# Side-chain swaps in a nanobody against the molybdopterin synthase sulfur carrier subunit

The nanobody covers a mostly hydrophobic patch on the molybdopterin synthase sulfur carrier subunit, formed by alanine, leucine and isoleucine side chains from strands and adjoining loops. Acidic residues line the rim, along with a glycine-proline loop and the C-terminal tail. All structures and outcomes here are computed predictions, and none has been tested experimentally.

Target sequence: MVKVEFLGPIGKADMELEVSSLKELKEVLKKDQELSSWLEDCAVAVNDTIVNSLEVALRSGDRVSLLPPVCGG

Starting nanobody: QWQLVESGGGLVQAGGSLRLSCTASGFTVKLRLNGWYRQTAGNEREWVAFIDIDGSTTYADSVKGRFTISRDNAKNTVYLQMNSLKPEDTAVYYCATIVLSPRTLRRYWGQGTPVTVSS

This is the structural model for those sequences.
Amino acid sequence: MVKVEFLGPIGKADMELEVSSLKELKEVLKKDQELSSWLEDCAVAVNDTIVNSLEVALRSGDRVSLLPPVCGG
Amino acid sequence: QWQLVESGGGLVQAGGSLRLSCTASGFTVKLRLNGWYRQTAGNEREWVAFIDIDGSTTYADSVKGRFTISRDNAKNTVYLQMNSLKPEDTAVYYCATIVLSPRTLRRYWGQGTPVTVSS
């Protein structure tokens, strides 16, 4: 299971999902209407390391954090 | 030295209120994403609320309408006002500051303040 946390203004509790890549994770999250507007512009971290590619593999126990751009950085 | 110090926890009856405080030193809370988390025994910390740089706030569904996060920039302090408390709110409450750098996401945690809500 991969833990997904939603930081800042997204306003969702952590989720646990069975996914093996950020690409797969994005496809699963796109189905949630409340998330779709955030998914295009979030900073993404895997285990607190910022990543710039959807080609990142995910393993059980990994944590993915989504942080929208309103944090100013 | 970046530090967060929580206070205001304690024992309260169901239906009661508490206000938690989190005072920062070494950095300015206004410039950061700040939040509150809580943890019960045997479980992972769960998110409760965030206040963002622009002052916007978000809450977990379980606390919406009962809890309010706020910030006093002059005191460099973040608050959590907890109203209509329930026994299920019993936890150790942690404040957090989340910092985004170009390569990493950093989290700063306080030591926690315990809250017990009796039935």
């Amino acid at each position: 299971m991969v833990k997904v946390e939603f930081l800042g203004p997204i306003g969702k509790a952590d989720m646990e999902l069975e996914v093996s890549s950020l690409k797969e994770l994005k496809e699963v999250l796109k189905k949630d209407q409340e998330l779709s507007s955030w998914l295009e512009d979030c900073a993404v971290a895997v285990n607190d390391t910022i990543v710039n590619s959807l080609e990142v593999a995910l393993r059980s126990g990994d944590r993915v954090s989504l942080l929208p751009p309103v944090c100013g950085g | 030295q970046w530090q967060l110090v929580e206070s205001g926890g304690g024992l309260v009856q169901a239906g009661g209120s508490l206000r938690l405080s989190c005072t920062a030193s070494g950095f300015t809370v206004k410039l950061r994403l700040n939040g509150w988390y809580r943890q019960t025994a045997g479980n992972e910390r769960e998110w409760v609320a965030f206040i963002d740089i622009d002052g916007s706030t978000t809450y977990a569904d379980s606390v919406k309408g009962r809890f309010t996060i706020s910030r006093d920039n002059a005191k460099n302090t973040v608050y959590l006002q907890m109203n209509s408390l329930k026994p299920e709110d019993t936890a150790v409450y942690y404040c957090a500051t989340i910092v985004l750098s170009p390569r990493t996401l950093r989290r700063y945690w306080g030591q926690g303040t315990p809250v017990t809500v009796s039935s």

Numbering is sequential along each chain, with no antibody scheme applied. At the start, the binder's third recognition loop, CDR3, lies across the patch, with Arg103 and Leu105 hydrogen bonding backbone to backbone with target Ile50 and Asp48, respectively. CDR1 and CDR2 meet the target around Gly8 and Cys71. All swaps are in the binder.

## Arg107Pro

The Arg107Pro variant is predicted to bind less tightly than the starting design. In CDR3, Arg107 forms salt bridges with target Glu5 and Asp48 and a hydrogen bond to Ser65, despite lying near the target's like-charged Arg63. Proline offers none of this and constrains the backbone, which may be why the variant cannot be placed reliably.

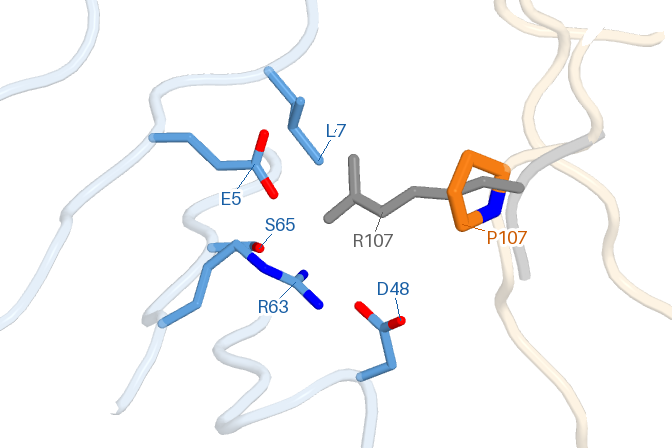
Arg107Pro overlaid on the earlier pose, with the old side chain gray, the new one orange, and target Glu5, Asp48, Arg63 and Ser65 blue. Each close-up shows one of several predicted models, with close polar atoms joined by dashes; a bond that most other predictions lack is treated as absent in the text.

## Arg103His

Arg103His pushes predicted binding upward, and this variant becomes the best design so far. Histidine keeps the backbone hydrogen bond to target Ile50, so the local contact does not explain the gain.

The pose shifts, however. Binder Trp47 moves from target Gly11 to Pro9, and binder Ile98 gains target Leu67. Binder Glu44 trades its salt bridge with target Lys3 for contact with Ala13, and binder Leu33 leaves target Gly8. The benefit may come from this reseating.

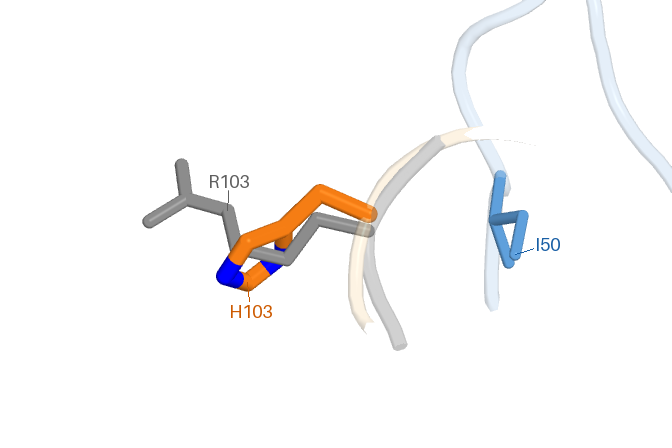
Arg103His beside target Ile50.

## Asp52Tyr, Ile53Ser and Arg107Ala

Together, these swaps weaken modelled binding. In CDR2, Tyr52 rests against target Val70, which the aspartate only grazes, and position 53 has no lasting contact either way. Arg107, in the shifted pose, hydrogen bonds to the backbone of target Phe6, lies against Leu7 and pairs with Asp14. Alanine loses all of that, a plausible cost, though it is not isolated here.

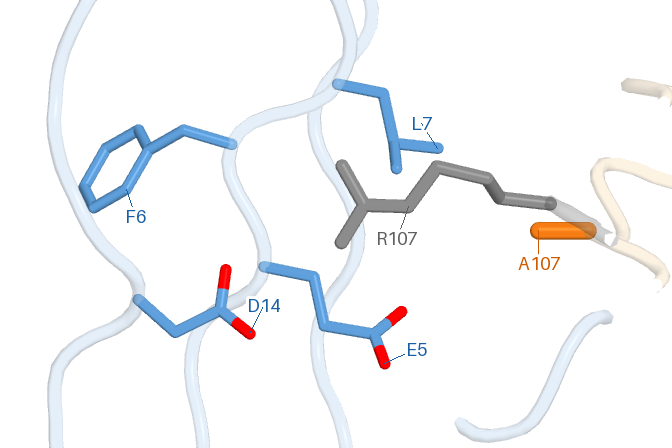
Arg107Ala with target Glu5, Phe6, Leu7 and Asp14.

## Ser56Thr, Thr104Glu and Arg107Ala

In this variant, the predicted interaction is greatly weakened, and no dependable pose emerges. Binder Ser56 has no regular partner to lose, but the Arg107 side chain is removed again, and Glu104 would bring a negative charge near target Asp48. Repulsion may compound the missing salt bridge.

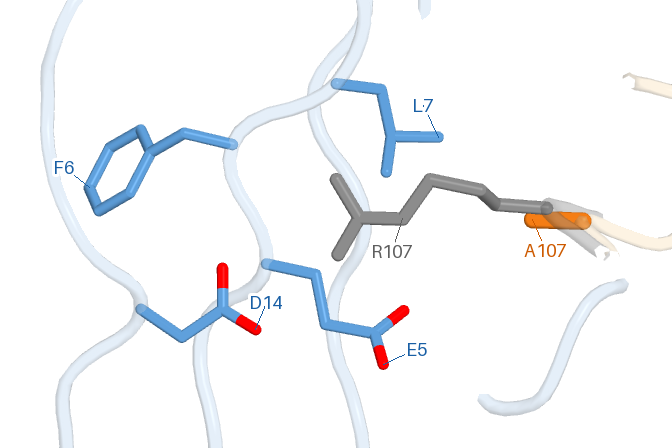
Arg107Ala overlaid on the earlier pose, near target Phe6, Leu7 and Asp14.

## Asp52Tyr, His103Arg and Leu105Val

The calculations indicate that this combination strongly disfavors complex formation, leaving the binder's placement uncertain. In the best design so far, Leu105 nestles among target Leu7, Ala43, Ala45, Ile50 and Leu67, and the shorter valine probably fills that site less well. But the variant also reverses the helpful histidine swap and adds bulk to CDR2, so the blame cannot be assigned.

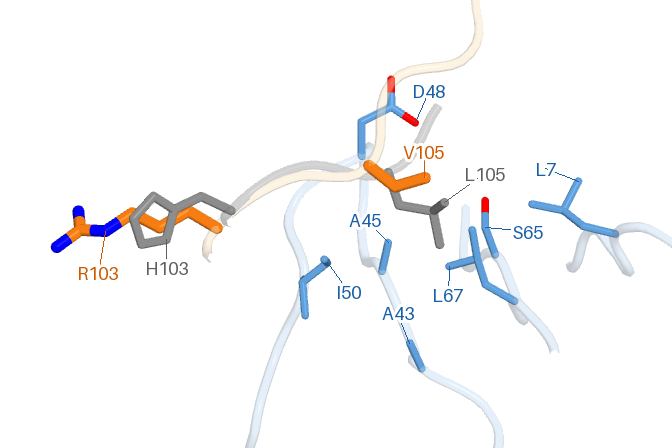
Leu105Val and His103Arg with target Leu7, Ala45, Asp48, Ile50 and Leu67.

## Ser56Asn, Leu105Tyr and Arg107Tyr

Against the best design so far, these swaps are predicted to make a much poorer binder. Without a trustworthy pose, the reasons are guesses: Tyr105 may be too large for the leucine's site, and Tyr107 has no charge to pair with target Asp14.

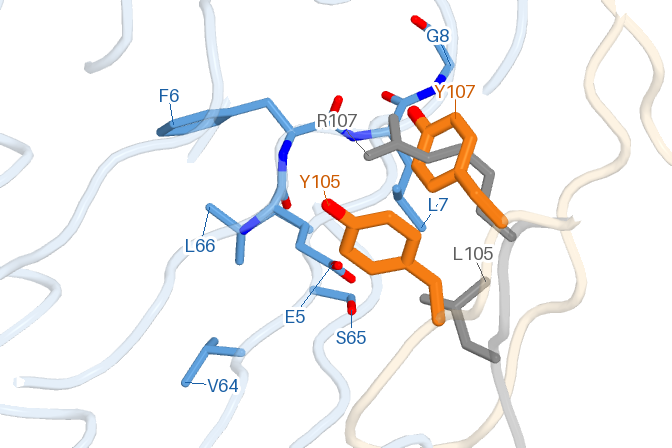
Leu105Tyr and Arg107Tyr overlaid on the earlier pose, near target Glu5, Phe6, Leu7 and Ser65.

## Asp52Tyr

With Asp52Tyr alone, the modelled complex is far less tight than that of the best design so far. Binder Asp52 only brushes target Val70 and Cys71, yet the variant has no well-defined pose. The ring might crowd the target's tail, but it is accommodated when Ile53Ser and Arg107Ala accompany it, so the contacts do not explain so large a loss.

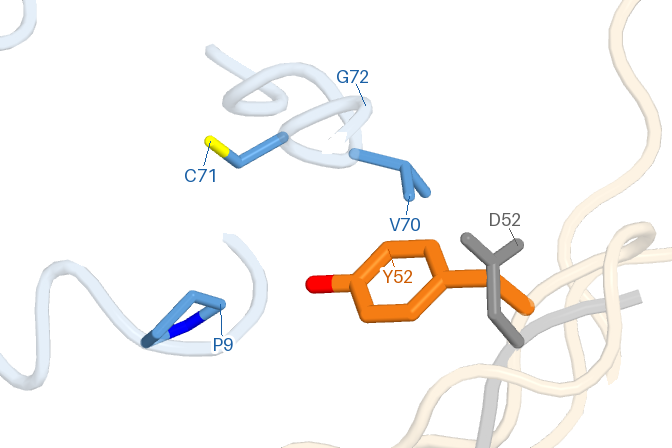
Asp52Tyr with target Pro9, Val70, Cys71 and Gly72.

## Phe50Tyr

Phe50Tyr pushes computed binding downward. This CDR2 ring sits against target Gly8, Pro9 and Val70, a largely nonpolar setting where an added hydroxyl may find neither room nor a partner. The variant's geometry is too uncertain to confirm that.

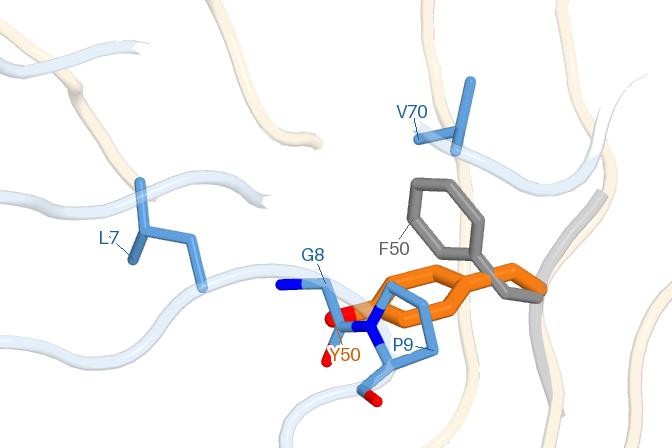
Phe50Tyr overlaid on the earlier pose, near target Gly8, Pro9 and Val70.

## Ser56Pro, Thr58Ala and Leu105Gly

What these swaps do to predicted binding is weaken it sharply, with no convincing pose remaining. Binder Ser56 and Thr58 contribute little direct contact, whereas Gly105 removes the whole side chain from the hydrophobic patch. That is the obvious suspect, although proline could also distort CDR2.

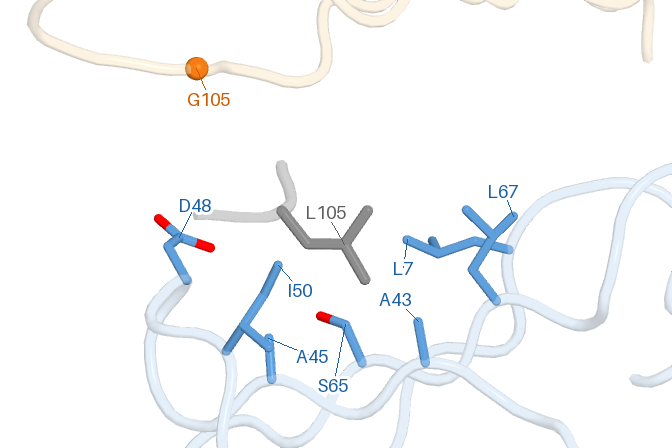
Leu105Gly overlaid on the earlier pose, near target Leu7, Ala43, Ala45, Ile50 and Leu67.

## Asp54Thr, Leu105Val and Arg106His

In this variant, the predicted interaction is roughly preserved, and the swaps are not carried forward. Val105 keeps the backbone bond to target Asp48 and still touches Leu67, but loses the rest of the patch. His106 gives up the arginine's salt bridge to target Asp48.

A shift in pose may compensate. Binder Thr54 meets target Val70, binder Leu33 gains a backbone hydrogen bond with target Cys71, and framework Tyr37 bonds to target Glu5. Valine at 105 is therefore tolerable in some company.

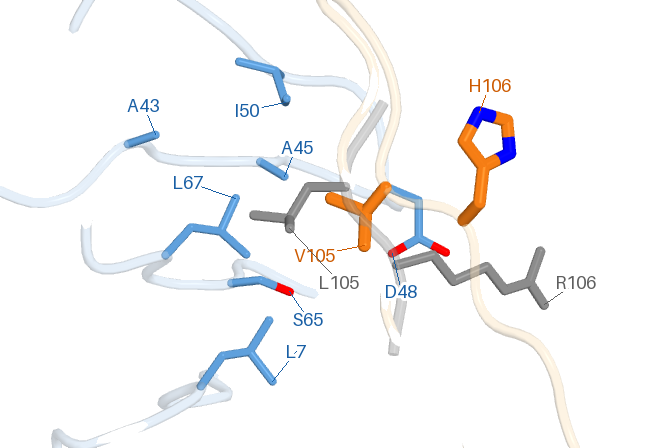
Leu105Val and Arg106His with target Ala45, Asp48, Ile50 and Leu67.

## Thr104Ile

The calculations indicate that Thr104Ile disfavors complex formation. Either side chain at this CDR3 position only skims target Asp48 and Ile50, but the binder slips toward its starting arrangement. Its Trp47 returns from target Pro9 to Gly11, and its Ile98 leaves target Leu67. Undoing the reseating that comes with Arg103His may be the cost.

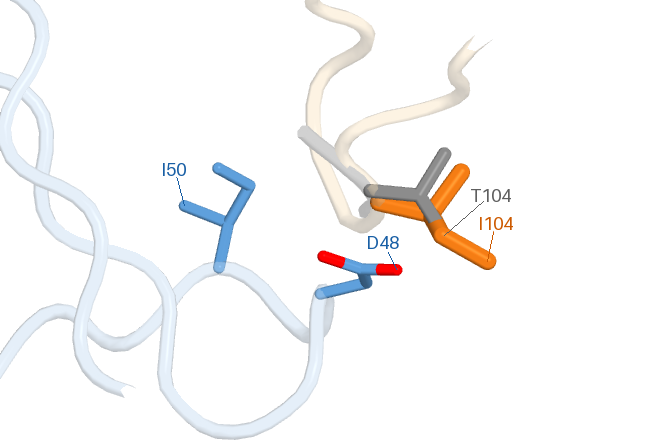
Thr104Ile beside target Asp48 and Ile50.

## Leu33Tyr, Asp54Tyr and Thr104Ile

These swaps are predicted to leave binding about level with the best design so far, and they are not kept. In CDR1, Tyr33 settles against target Leu67 and Val70, which leucine scarcely reaches, while binder Tyr54 grazes target Cys71. Binder Arg107 loses its bond to target Phe6. Since Thr104Ile alone is unfavorable, one or both tyrosines may be offsetting it.

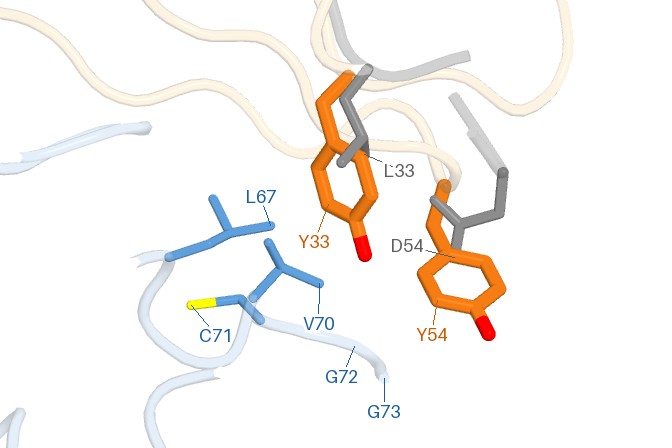
Leu33Tyr and Asp54Tyr with target Leu67, Val70 and Cys71.

## Leu100His

The Leu100His variant is expected to bind less tightly than the best design so far. This CDR3 histidine actually makes fuller contact with target Ile50 and Leu67 than leucine does. However, the binder slides back just as with Thr104Ile, and a polar ring may be costly to bury against these hydrophobic residues. More local contact need not improve the whole interface.

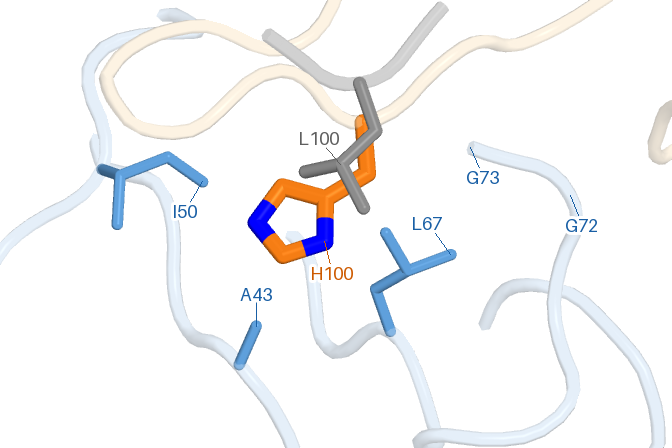
Leu100His with target Ala43, Ile50 and Leu67.

## Pro102Leu, Arg106Lys and Arg107Lys

These CDR3 swaps push predicted binding steeply downward, and the pose becomes unreliable. Lysine keeps the charge but lacks arginine's flat, multiply hydrogen-bonding tip, which may matter at target Asp48 and Asp14. Binder Pro102 hardly touches target Ile50, but replacing it could loosen the loop.

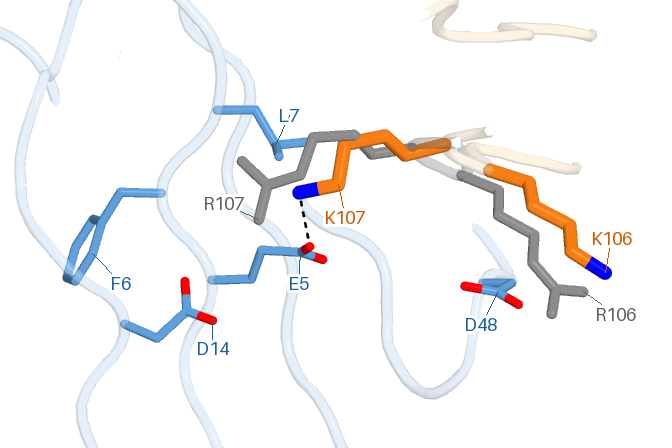
Arg107Lys and Arg106Lys with target Phe6, Leu7, Asp14 and Asp48.

## Ile98Met, Leu105Pro and Arg106Met

The effect of this set is to weaken modelled binding severely, with no credible placement on the target. Pro105 lacks both leucine's reach and a backbone NH, threatening the packing and the backbone pairing with target Asp48. Met106 cannot form a salt bridge, and Met98 alters a side chain lying against target Leu7 and Leu67. Any of these could contribute.

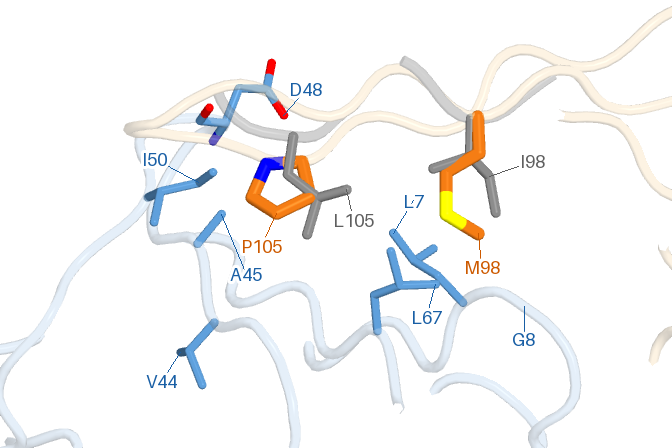
Leu105Pro and Ile98Met overlaid on the earlier pose, near target Leu7, Ala45, Asp48 and Leu67.

## Leu105Asp

In the Leu105Asp variant, the predicted interaction is weakened. The binder adopts a different pose, in which Asp105 has no persistent contact with the target. This swap isolates position 105, and the likely reading is that a carboxylate is unwelcome in a hydrophobic site next to target Asp48.

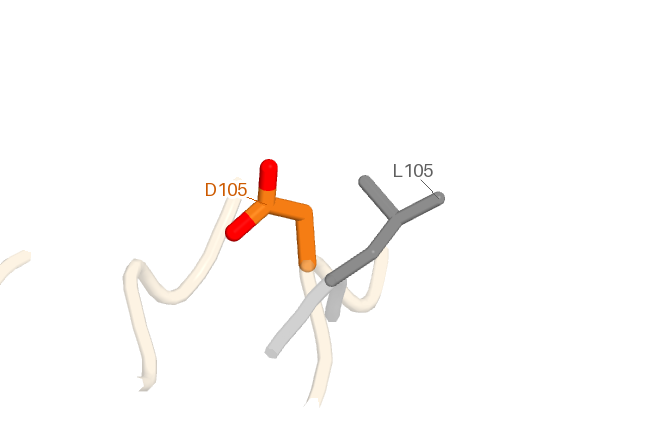
Leu105Asp with the old binder overlaid on the new pose and no target residue near enough to draw.

## Asp54Tyr, Ser56Thr and Thr58Tyr

The calculations indicate that these CDR2 swaps strongly favor complex formation, and they join Arg103His in the best design so far. Where Thr58 only brushes target Pro9, Tyr58 lies against it and hydrogen bonds to the backbone of target Val70. Tyrosine suits such a spot, offering a ring face to proline and a hydroxyl to the neighboring backbone.

Binder Tyr54 just reaches target Gly72, Thr56 makes no lasting contact, and Arg107 loses its bond to target Phe6. The contacts point toward Tyr58, but no variant separates its contribution from the other two swaps.

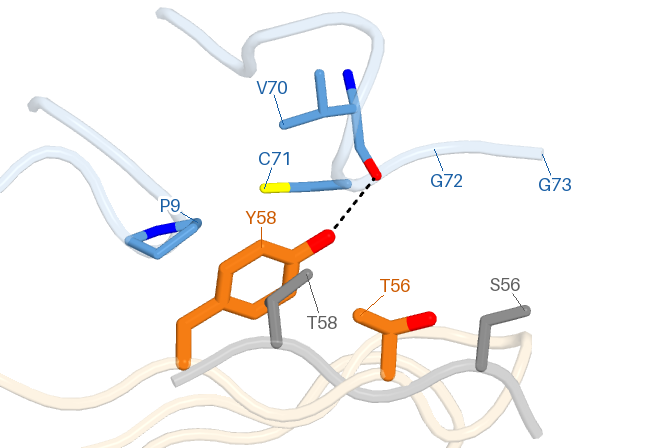
Thr58Tyr and Ser56Thr with target Pro9, Val70, Cys71 and Gly72.

## Asp52Asn, Tyr54Arg and Pro102Trp

Against the best design so far, this variant is predicted to be a much poorer binder. Position 52 trades contact with target Cys71 for packing and a hydrogen bond at Val70. Arg54 grazes target Gly72 as the tyrosine does, and Trp102 loses proline's light touch on target Ile50. These modest changes do not account for the drop, though both variants that replace binder Pro102 fare badly, hinting at a role in loop shape.

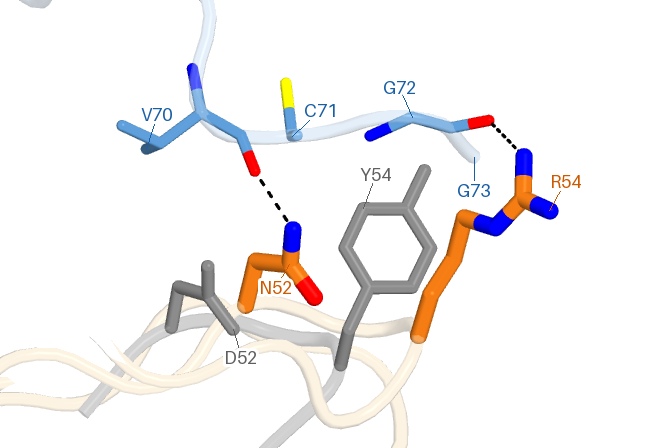
Asp52Asn and Tyr54Arg with target Val70, Cys71, Gly72 and Gly73.

## Phe50Ser, Tyr58Trp and Arg106Gly

This variant's computed complex is far less tight than that of the best design so far, and its geometry is unresolved. Ser50 removes a ring that now covers target Gly8, Pro9 and Cys71. Trp58 lacks the hydroxyl that presumably bonds to target Val70, and Gly106 cannot bridge to target Asp48. The three losses cannot be weighed separately.

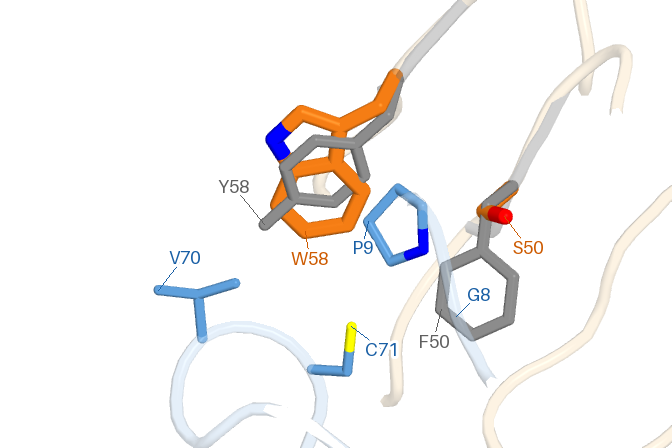
Tyr58Trp and Phe50Ser overlaid on the earlier pose, near target Gly8, Pro9, Val70 and Cys71.

## The resulting design and what the target favors

The overall best design carries Asp54Tyr, Ser56Thr, Thr58Tyr and Arg103His. It is predicted to bind far better than the starting nanobody, with moderate confidence in the modelled interface.

Final sequence: QWQLVESGGGLVQAGGSLRLSCTASGFTVKLRLNGWYRQTAGNEREWVAFIDIYGTTYYADSVKGRFTISRDNAKNTVYLQMNSLKPEDTAVYYCATIVLSPHTLRRYWGQGTPVTVSS

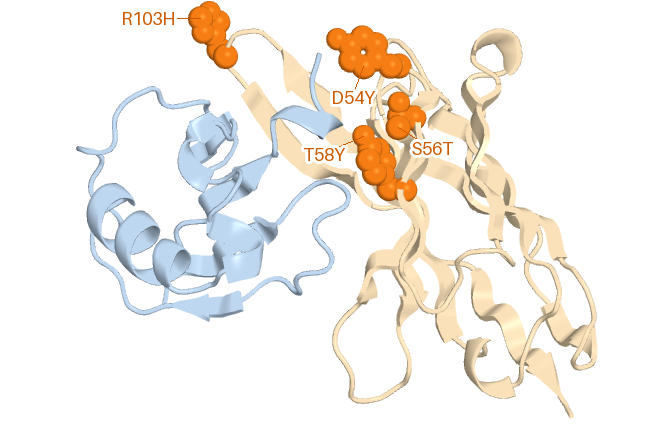
The whole final complex, with the target pale blue, the binder pale orange and the side chains that differ from the start as orange spheres.

The predictions favor a CDR3 that pairs its backbone with target Asp48 and Ile50 and covers the hydrophobic patch with aliphatic side chains, namely Leu105 and Ile98. Histidine is preferred to arginine at binder position 103, perhaps through the overall seating. Arginines at 106 and 107 suit target Asp48 and Asp14, although one variant loses Arg106 and shortens Leu105 at no clear net cost.

Near target Pro9 and the tail, the predictions favor aromatic rings: binder Trp47, Phe50 and Tyr58, the last seen only together with Tyr54 and Thr56. They argue against a negative charge at binder position 105, proline at 107, and lone swaps to tyrosine at 50 or 52, histidine at 100 or isoleucine at 104. On the weaker evidence of combined swaps, they also favor keeping Pro102 and avoiding glycine, proline or tyrosine in place of Leu105.